A nanobody against a Methylophilus Lrp/AsnC ligand binding domain

The starting design is a 119-residue nanobody that lays its CDR3 loop along a strand of its target, an Lrp/AsnC ligand binding domain-containing protein from Methylophilus. All structures and binding outcomes here come from computation, and none has been measured.

Target sequence: MMTCIMLVNAERQQMATVAETLASLAQVTEVYSVSGQYDLVAVIQVTGPEALSALVTHQLAAISGIVRTETMLSLRSYRKQDLDAMFDIGSS

Starting nanobody sequence: QVKLQESGGGLVQPGGSLRLSCASSVPLSNFNDLGWYRQAPGKQRELVAGIYSGGRLEYADSVKGRFTISRDDAKNTVFLQMNSLTTEDTAVYYCNANKEDRGTIEYYWGQGTQVTVSS

The two are predicted to dock like this:
Amino acid sequence: MMTCIMLVNAERQQMATVAETLASLAQVTEVYSVSGQYDLVAVIQVTGPEALSALVTHQLAAISGIVRTETMLSLRSYRKQDLDAMFDIGSS
Amino acid sequence: QVKLQESGGGLVQPGGSLRLSCASSVPLSNFNDLGWYRQAPGKQRELVAGIYSGGRLEYADSVKGRFTISRDDAKNTVFLQMNSLTTEDTAVYYCNANKEDRGTIEYYWGQGTQVTVSS
Repeated sequence: MMTCIMLVNAERQQMATVAETLASLAQVTEVYSVSGQYDLVAVIQVTGPEALSALVTHQLAAISGIVRTETMLSLRSYRKQDLDAMFDIGSS
Repeated sequence: QVKLQESGGGLVQPGGSLRLSCASSVPLSNFNDLGWYRQAPGKQRELVAGIYSGGRLEYADSVKGRFTISRDDAKNTVFLQMNSLTTEDTAVYYCNANKEDRGTIEYYWGQGTQVTVSS
């Protein structure tokens, strides 16, 4: 499993529909409407680079209103749960 | 500015043929993916045919053997040859081109051309 962060720009009139459609995809775990130069952020889970390519070239292209995406591969994650587990290990 | 302009749509009888063209304002080599999508009234937009990296072709199951996507780089044009048309092929057909650069994808669309299959 690879975790990716996808930044999305969408047509103004289609923003809510794009967000809801993205959130309905099996590979998408979360979608956020954000401030800044992008409109939406999606958290994506895929099995590998070929699955990521199919998502962005097939499934996303079919969504009316997507103008641009930028996808970043997550290299490392830091979660509160992981930090709590580290403290428990170190205290033993 | 990238512009895509479709042509070749129209009214045709069942069993007939049409050839759609999509003229690009820039060389086709600027794009990573080229494709045709369609949307019938009350339905979602669906892939009809695409040309992907390495020249790999993809077709929707409903059009395999009847439709052929091709490109002419000298003319900056993508084509969709549609044969053996049925009323279920009636839709607005959209040209799509995607440009990828280091994880960023820009999605370009034409305005669409109507294809109506009717007796």

Residues are numbered sequentially along each chain, without an antibody numbering scheme. In CDR3, Ile105 and Tyr107 pair backbone to backbone with the target's Thr69 and Val67, while Thr104 and Glu106 rest against its Arg68. The other contacts are with the neighbouring helical region: Asp33 of CDR1 meets the target's Thr57, Tyr52 and Glu58 of CDR2 meet its His58, and the framework residues Tyr37 and Trp109 lie on its Ala61. Each mutant carries one swap in the nanobody and is compared with the reference, the best design up to that point.

Isoleucine in place of Tyr107, in CDR3, is predicted to weaken binding severely. Besides pairing with the strand, the tyrosine lies against the target's Leu60, Ala61 and Ile66 through Thr69, and hydrogen bonds to Thr69 and the backbone of Val56. The mutant has no reliable pose. A branched hydrocarbon probably can neither reproduce the ring's fit nor replace its polar contacts.

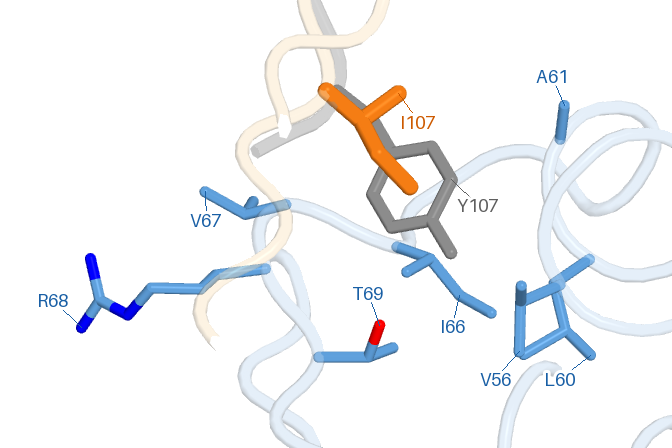
Isoleucine (orange) in place of Tyr107 (gray), laid onto the earlier pose, with target residues including Val56, Leu60 and Thr69 in blue. Only one of the repeated predictions is pictured each time, with dashes for its possible hydrogen bonds; a bond that most other predictions lack is treated as absent in the text.

Lysine in place of Tyr107 is far inferior by the score, and again the nanobody cannot be placed with confidence. Lysine is long enough to reach into the tyrosine's site, but it would bring a positive charge among the target's Val56, Leu60 and Ile66, a plausible reason for the loss.

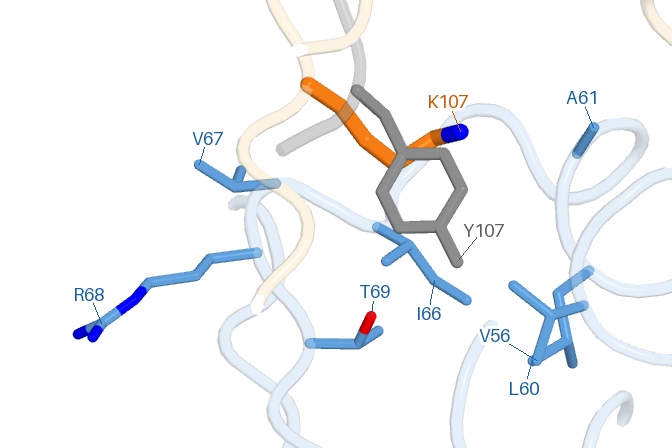
Lysine in place of Tyr107, with the target's Val56, Leu60, Ile66 and Thr69.

Threonine in place of Asp33, in CDR1, leaves predicted binding about the same. The aspartate leans on the target's Thr57, whereas the threonine makes no lasting contact, so that contact seems to contribute little. The starting design remains the reference.

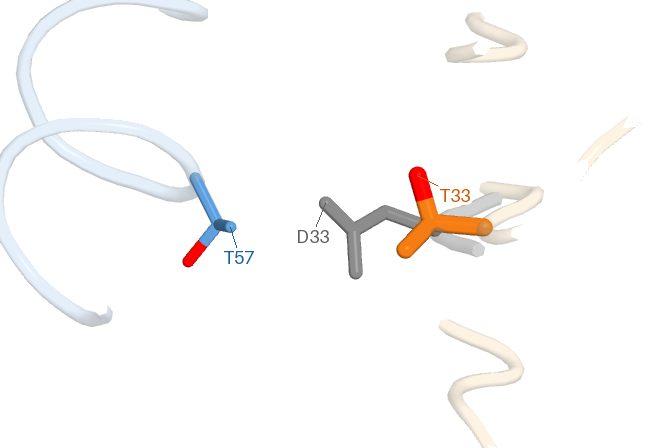
Threonine in place of Asp33, with the target's Thr57.

With aspartate in place of Gly103, in CDR3, expected affinity hardly moves. The glycine only grazes the target's Thr69, Glu70 and Thr71, and the aspartate forms a backbone hydrogen bond with Thr71. A charge near the target's acidic Glu70 may offset the new bond, though the contacts do not establish this.

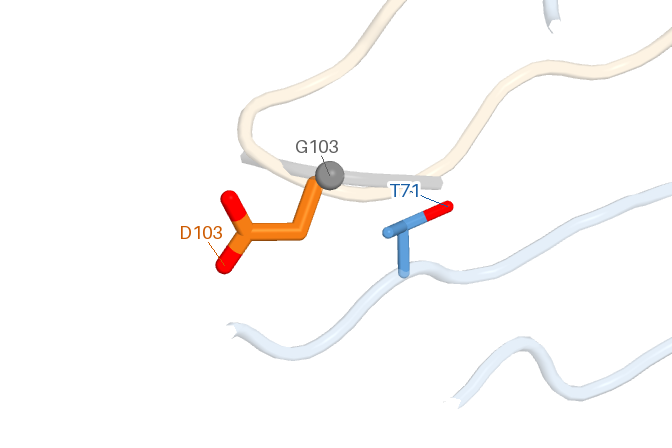
Aspartate in place of Gly103, with the target's Thr71.

Phenylalanine in place of Arg56, in CDR2, is level with the reference by the score. Neither side chain stays in contact with the target, which is probably why trading a positive charge for an aromatic ring matters so little.

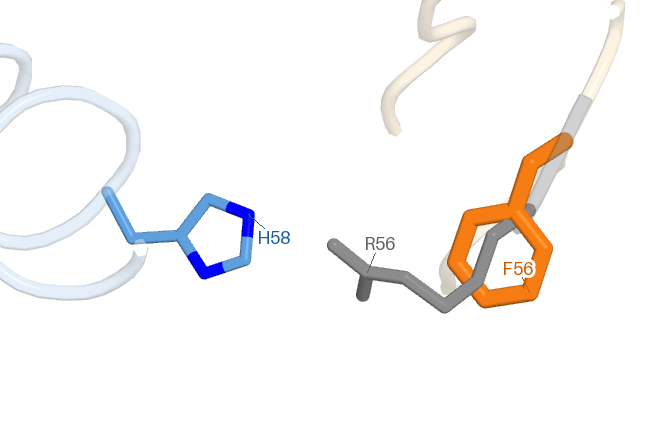
Phenylalanine in place of Arg56, with the target's His58.

Proline in place of Tyr107 is expected to reduce affinity sharply. No dependable pose emerges. Proline gives up the tyrosine's ring and hydroxyl, and it also lacks the backbone NH used in strand pairing, so it is likely to disturb the link to the target's Val67.

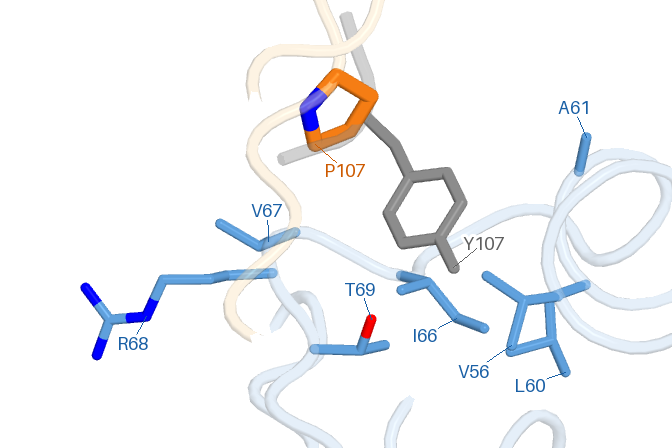
Proline in place of Tyr107, with the target's Val56, Leu60 and Ile66 through Thr69.

Phenylalanine in place of Tyr52, in CDR2, makes no real difference to predicted binding. Both rings sit against the target's His58, suggesting that the tyrosine's hydroxyl adds little here.

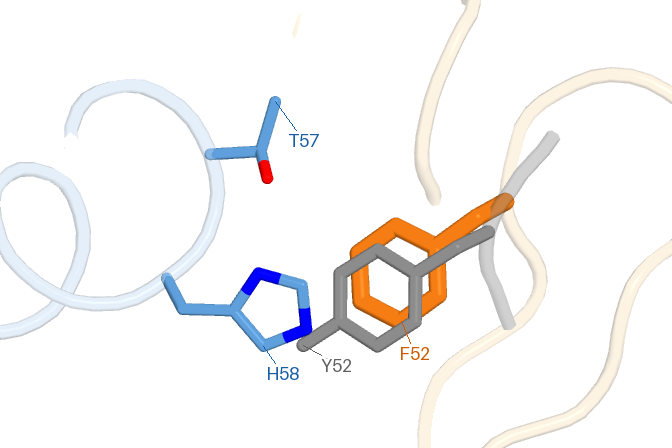
Phenylalanine in place of Tyr52, with the target's Thr57 and His58.

Methionine in place of Tyr52 is likewise neutral by the score. Its flexible side chain keeps the contact with the target's His58, so this spot does not appear to need an aromatic ring.

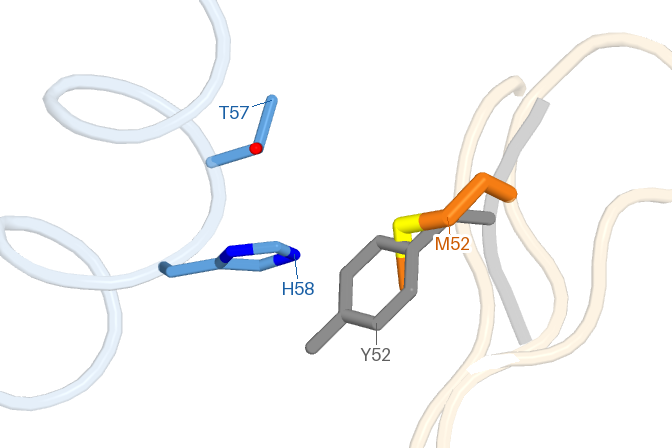
Methionine in place of Tyr52, with the target's Thr57 and His58.

Serine in place of Glu58, in CDR2, leaves expected affinity essentially unchanged. The glutamate touches the target's His58 and hydrogen bonds to it, while the shorter serine has no stable contact. Such a bond may be worth little when water can satisfy both partners instead.

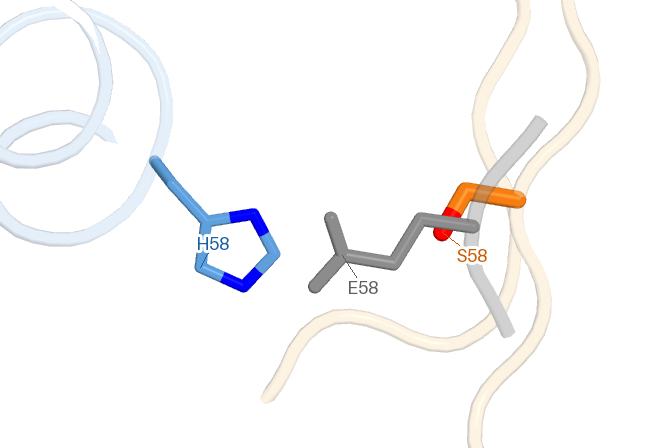
Serine in place of the nanobody's Glu58, with the target's His58.

Arginine in place of Glu100, in CDR3, is predicted to strengthen binding. The glutamate has no persistent partner on the target, but the arginine hydrogen bonds to Thr57 on the helix. Its greater reach and its hydrogen-donating tip probably let it bridge a gap that glutamate cannot. This mutant becomes the reference.

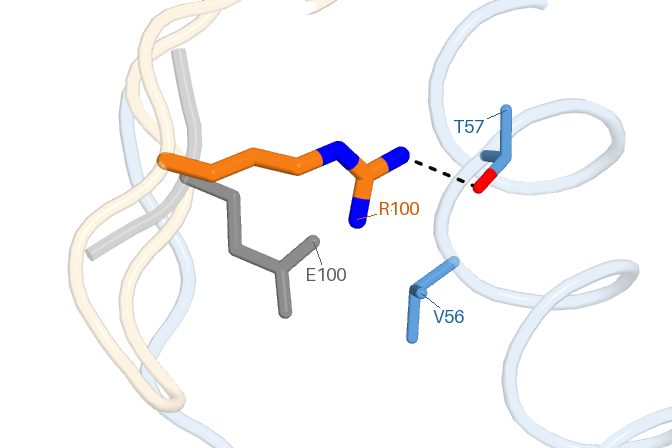
Arginine in place of Glu100, with the target's Val56 and Thr57.

Serine in place of Tyr107 is superior by the score. The tyrosine's side-chain contacts disappear and the nanobody shifts, so that position 107 pairs with the backbone of the target's Thr69 instead of Val67. In the framework, Gln44 now meets the target's Ala62, and Arg45 hydrogen bonds to the backbone of Ala61 and Ile63. The nanobody's Tyr52 and Arg100 let go of Thr57, with Arg100 now bonding to the target's Ser53, and its Glu58 loses the bond to His58.

The likely explanation is that a small, neutral side chain lets CDR3 settle two residues along the target strand and brings the framework into play. The gain would then belong to the whole new arrangement more than to serine's own contacts. The swap is carried forward alongside Arg100.

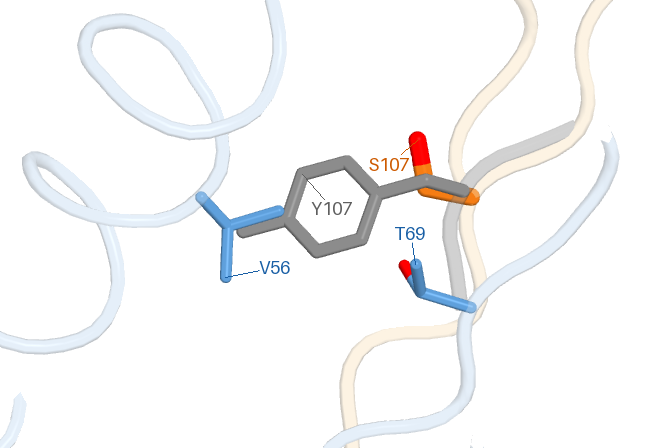
Serine in place of Tyr107, with the old binder laid onto the new pose and the target's Val56 and Thr69 drawn.

Lysine in place of Tyr52 has no appreciable effect on predicted binding. In the shifted pose neither residue keeps in touch with the target, so the added charge presumably faces solvent.

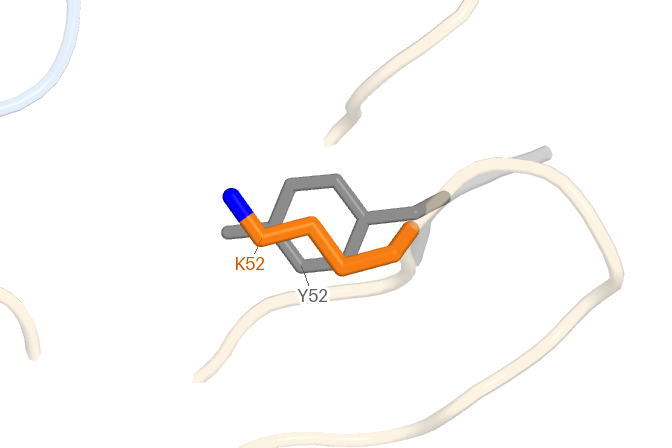
Lysine in place of Tyr52, with no target residue close enough to be drawn.

Aspartate in place of Ser107 is predicted to diminish binding. It keeps the backbone bond to the target's Thr69 and adds contact with Val56. Elsewhere, Gly103 gains a backbone bond to the target's Leu73, while Arg100 loses its bond to Ser53. That loss, together with a carboxylate pressed against a nonpolar valine, may outweigh the additions.

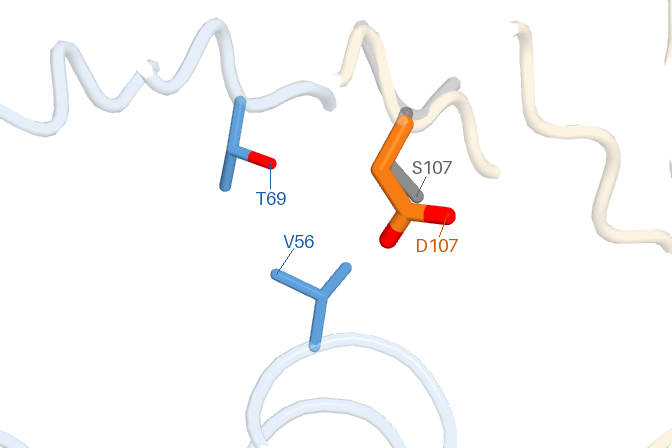
Aspartate in place of Ser107, with the target's Val56 and Thr69.

Methionine in place of Ser107 is expected to reduce affinity greatly. The pose moves back toward the earlier one: methionine nestles against the target's Leu60 and Ile66 and pairs with Val67 instead of Thr69. The nanobody's Glu58 and Arg100 bond to His58 and Thr57 again, and Gly103 pairs with Thr71. Lost are the contact of Gln44 with the target's Ala62 and those of Arg100 and Ile105 with its Ser53. Methionine seems to pull the loop into the old alignment without supplying tyrosine's side-chain hydrogen bonds.

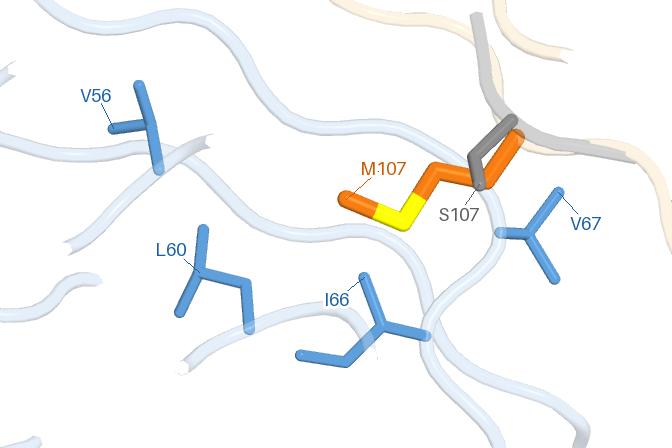
Methionine in place of Ser107, with the old binder laid onto the new pose and the target's Val56, Leu60, Ile66 and Val67 drawn.

Arginine in place of Glu106, in CDR3, is predicted to boost binding. In the reference, the glutamate lies against the target's Glu70, putting like charges together. Arginine keeps the contact and forms a salt bridge, and Gly103 gains a backbone bond to the target's Leu73. Turning repulsion into attraction is the most plausible source of the gain. The mutant, now carrying Arg100, Arg106 and Ser107, takes over as the reference.

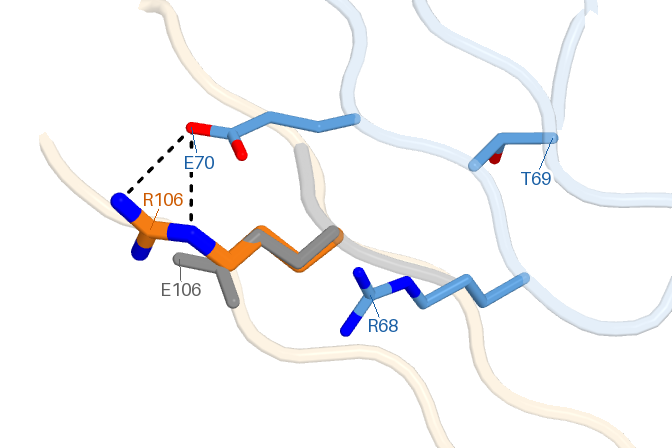
Arginine in place of Glu106, with the target's Arg68, Thr69 and Glu70.

Tyrosine in place of Asp33 is inferior by the score. The aspartate only brushes the target's Thr57, whereas the ring presses on it, and the framework's Tyr37 gains a bond to that residue's backbone. However, Gln44 loses its contact with the target's Ala62, Arg45 its backbone bond to the same residue, and Ile105 its contact with Ser53. The bulky ring may nudge the nanobody away from more useful interactions.

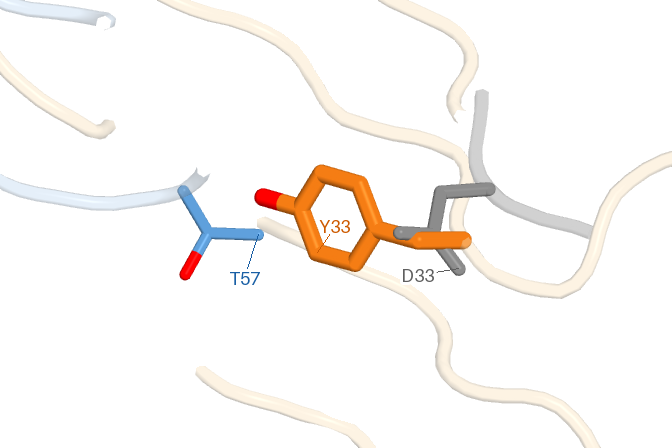
Tyrosine in place of Asp33, with the target's Thr57.

Leucine in place of Ile105, in CDR3, is predicted to weaken binding. Both residues pair with the backbone of the target's Thr71, but isoleucine fits against Leu52, Ser53 and Val56, and leucine reaches only Val56. Since the two are isomers, shape is the likely cause. Isoleucine branches next to the backbone, which suits a strand and apparently fills this patch better.

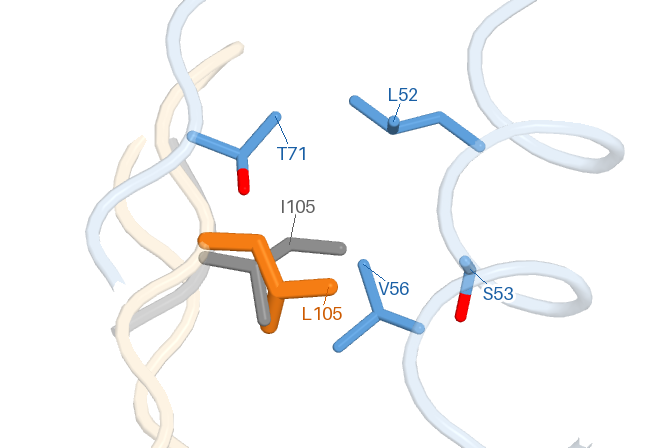
Leucine in place of Ile105, with the target's Leu52, Ser53, Val56 and Thr71.

Lysine in place of Ser107 is expected to reduce affinity drastically. The reference pairs this position with the target's Thr69, but the mutant yields no trustworthy pose. With no new contacts to inspect, one can only infer that a long, charged side chain sits poorly near the target's Val56 in either alignment.

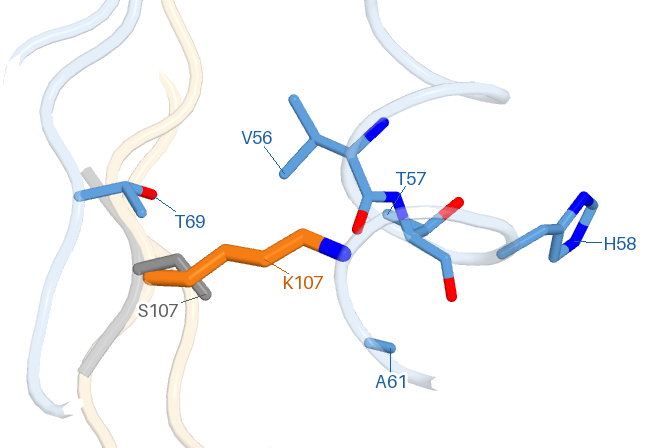
Lysine in place of Ser107, laid onto the earlier pose, with the target's Val56, Thr57, His58, Ala61 and Thr69.

Proline in place of Arg106 is far inferior by the score, and its position on the target is uncertain. The swap removes the side chain that forms the salt bridge to the target's Glu70. It also puts a rigid ring between Ile105 and Ser107, where it probably distorts the backbone they use for strand pairing.

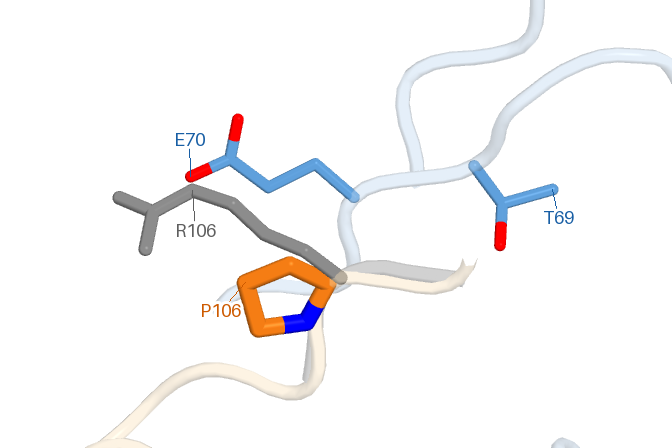
Proline in place of Arg106, with the target's Thr69 and Glu70.

The best design overall has arginine in place of Glu100, arginine in place of Glu106 and serine in place of Tyr107. It is far superior to the starting design by the score, and its interface is modelled with confidence.

Final nanobody sequence: QVKLQESGGGLVQPGGSLRLSCASSVPLSNFNDLGWYRQAPGKQRELVAGIYSGGRLEYADSVKGRFTISRDDAKNTVFLQMNSLTTEDTAVYYCNANKRDRGTIRSYWGQGTQVTVSS

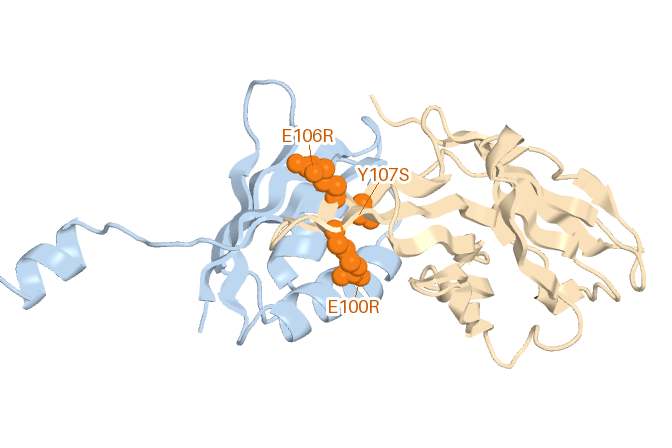
The whole final complex, with the target in pale blue, the nanobody in pale orange and the side chains that differ from the start as orange spheres.

The predictions favor a binder that pairs along the target's exposed strand while also gripping the helices beside it. Gly103, Ile105, Ser107 and Trp109 make backbone bonds to the target's Leu73, Thr71, Thr69 and Val67, respectively. Among the side chains, the favored choices are a long hydrogen-bond donor such as arginine at 100 to reach the target's Ser53, isoleucine at 105 to fit its Leu52, Ser53 and Val56, a positive charge at 106 opposite its Glu70, and a small, neutral serine at 107.

Other contacts support the modelled pose, though no swap tests them. Thr104 rests on the target's Glu70 and Met72, Tyr108 on its Arg68, and Trp109 on its Ala61, Ile66 and Val67. The framework's Tyr37, Gln39, Gln44 and Arg45 hold the target from Ala61 to Ser64. The CDR2 swaps at 52, 56 and 58 make little predicted difference.

The predictions argue against proline at 106 or 107, a negative charge facing the target's Glu70, leucine at 105 and a bulky ring at 33. At 107 they disfavor charged residues, isoleucine and methionine, with tyrosine workable in the starting alignment. Added contacts there or at 33 do not make up for disturbing the wider fit along the strand and helices.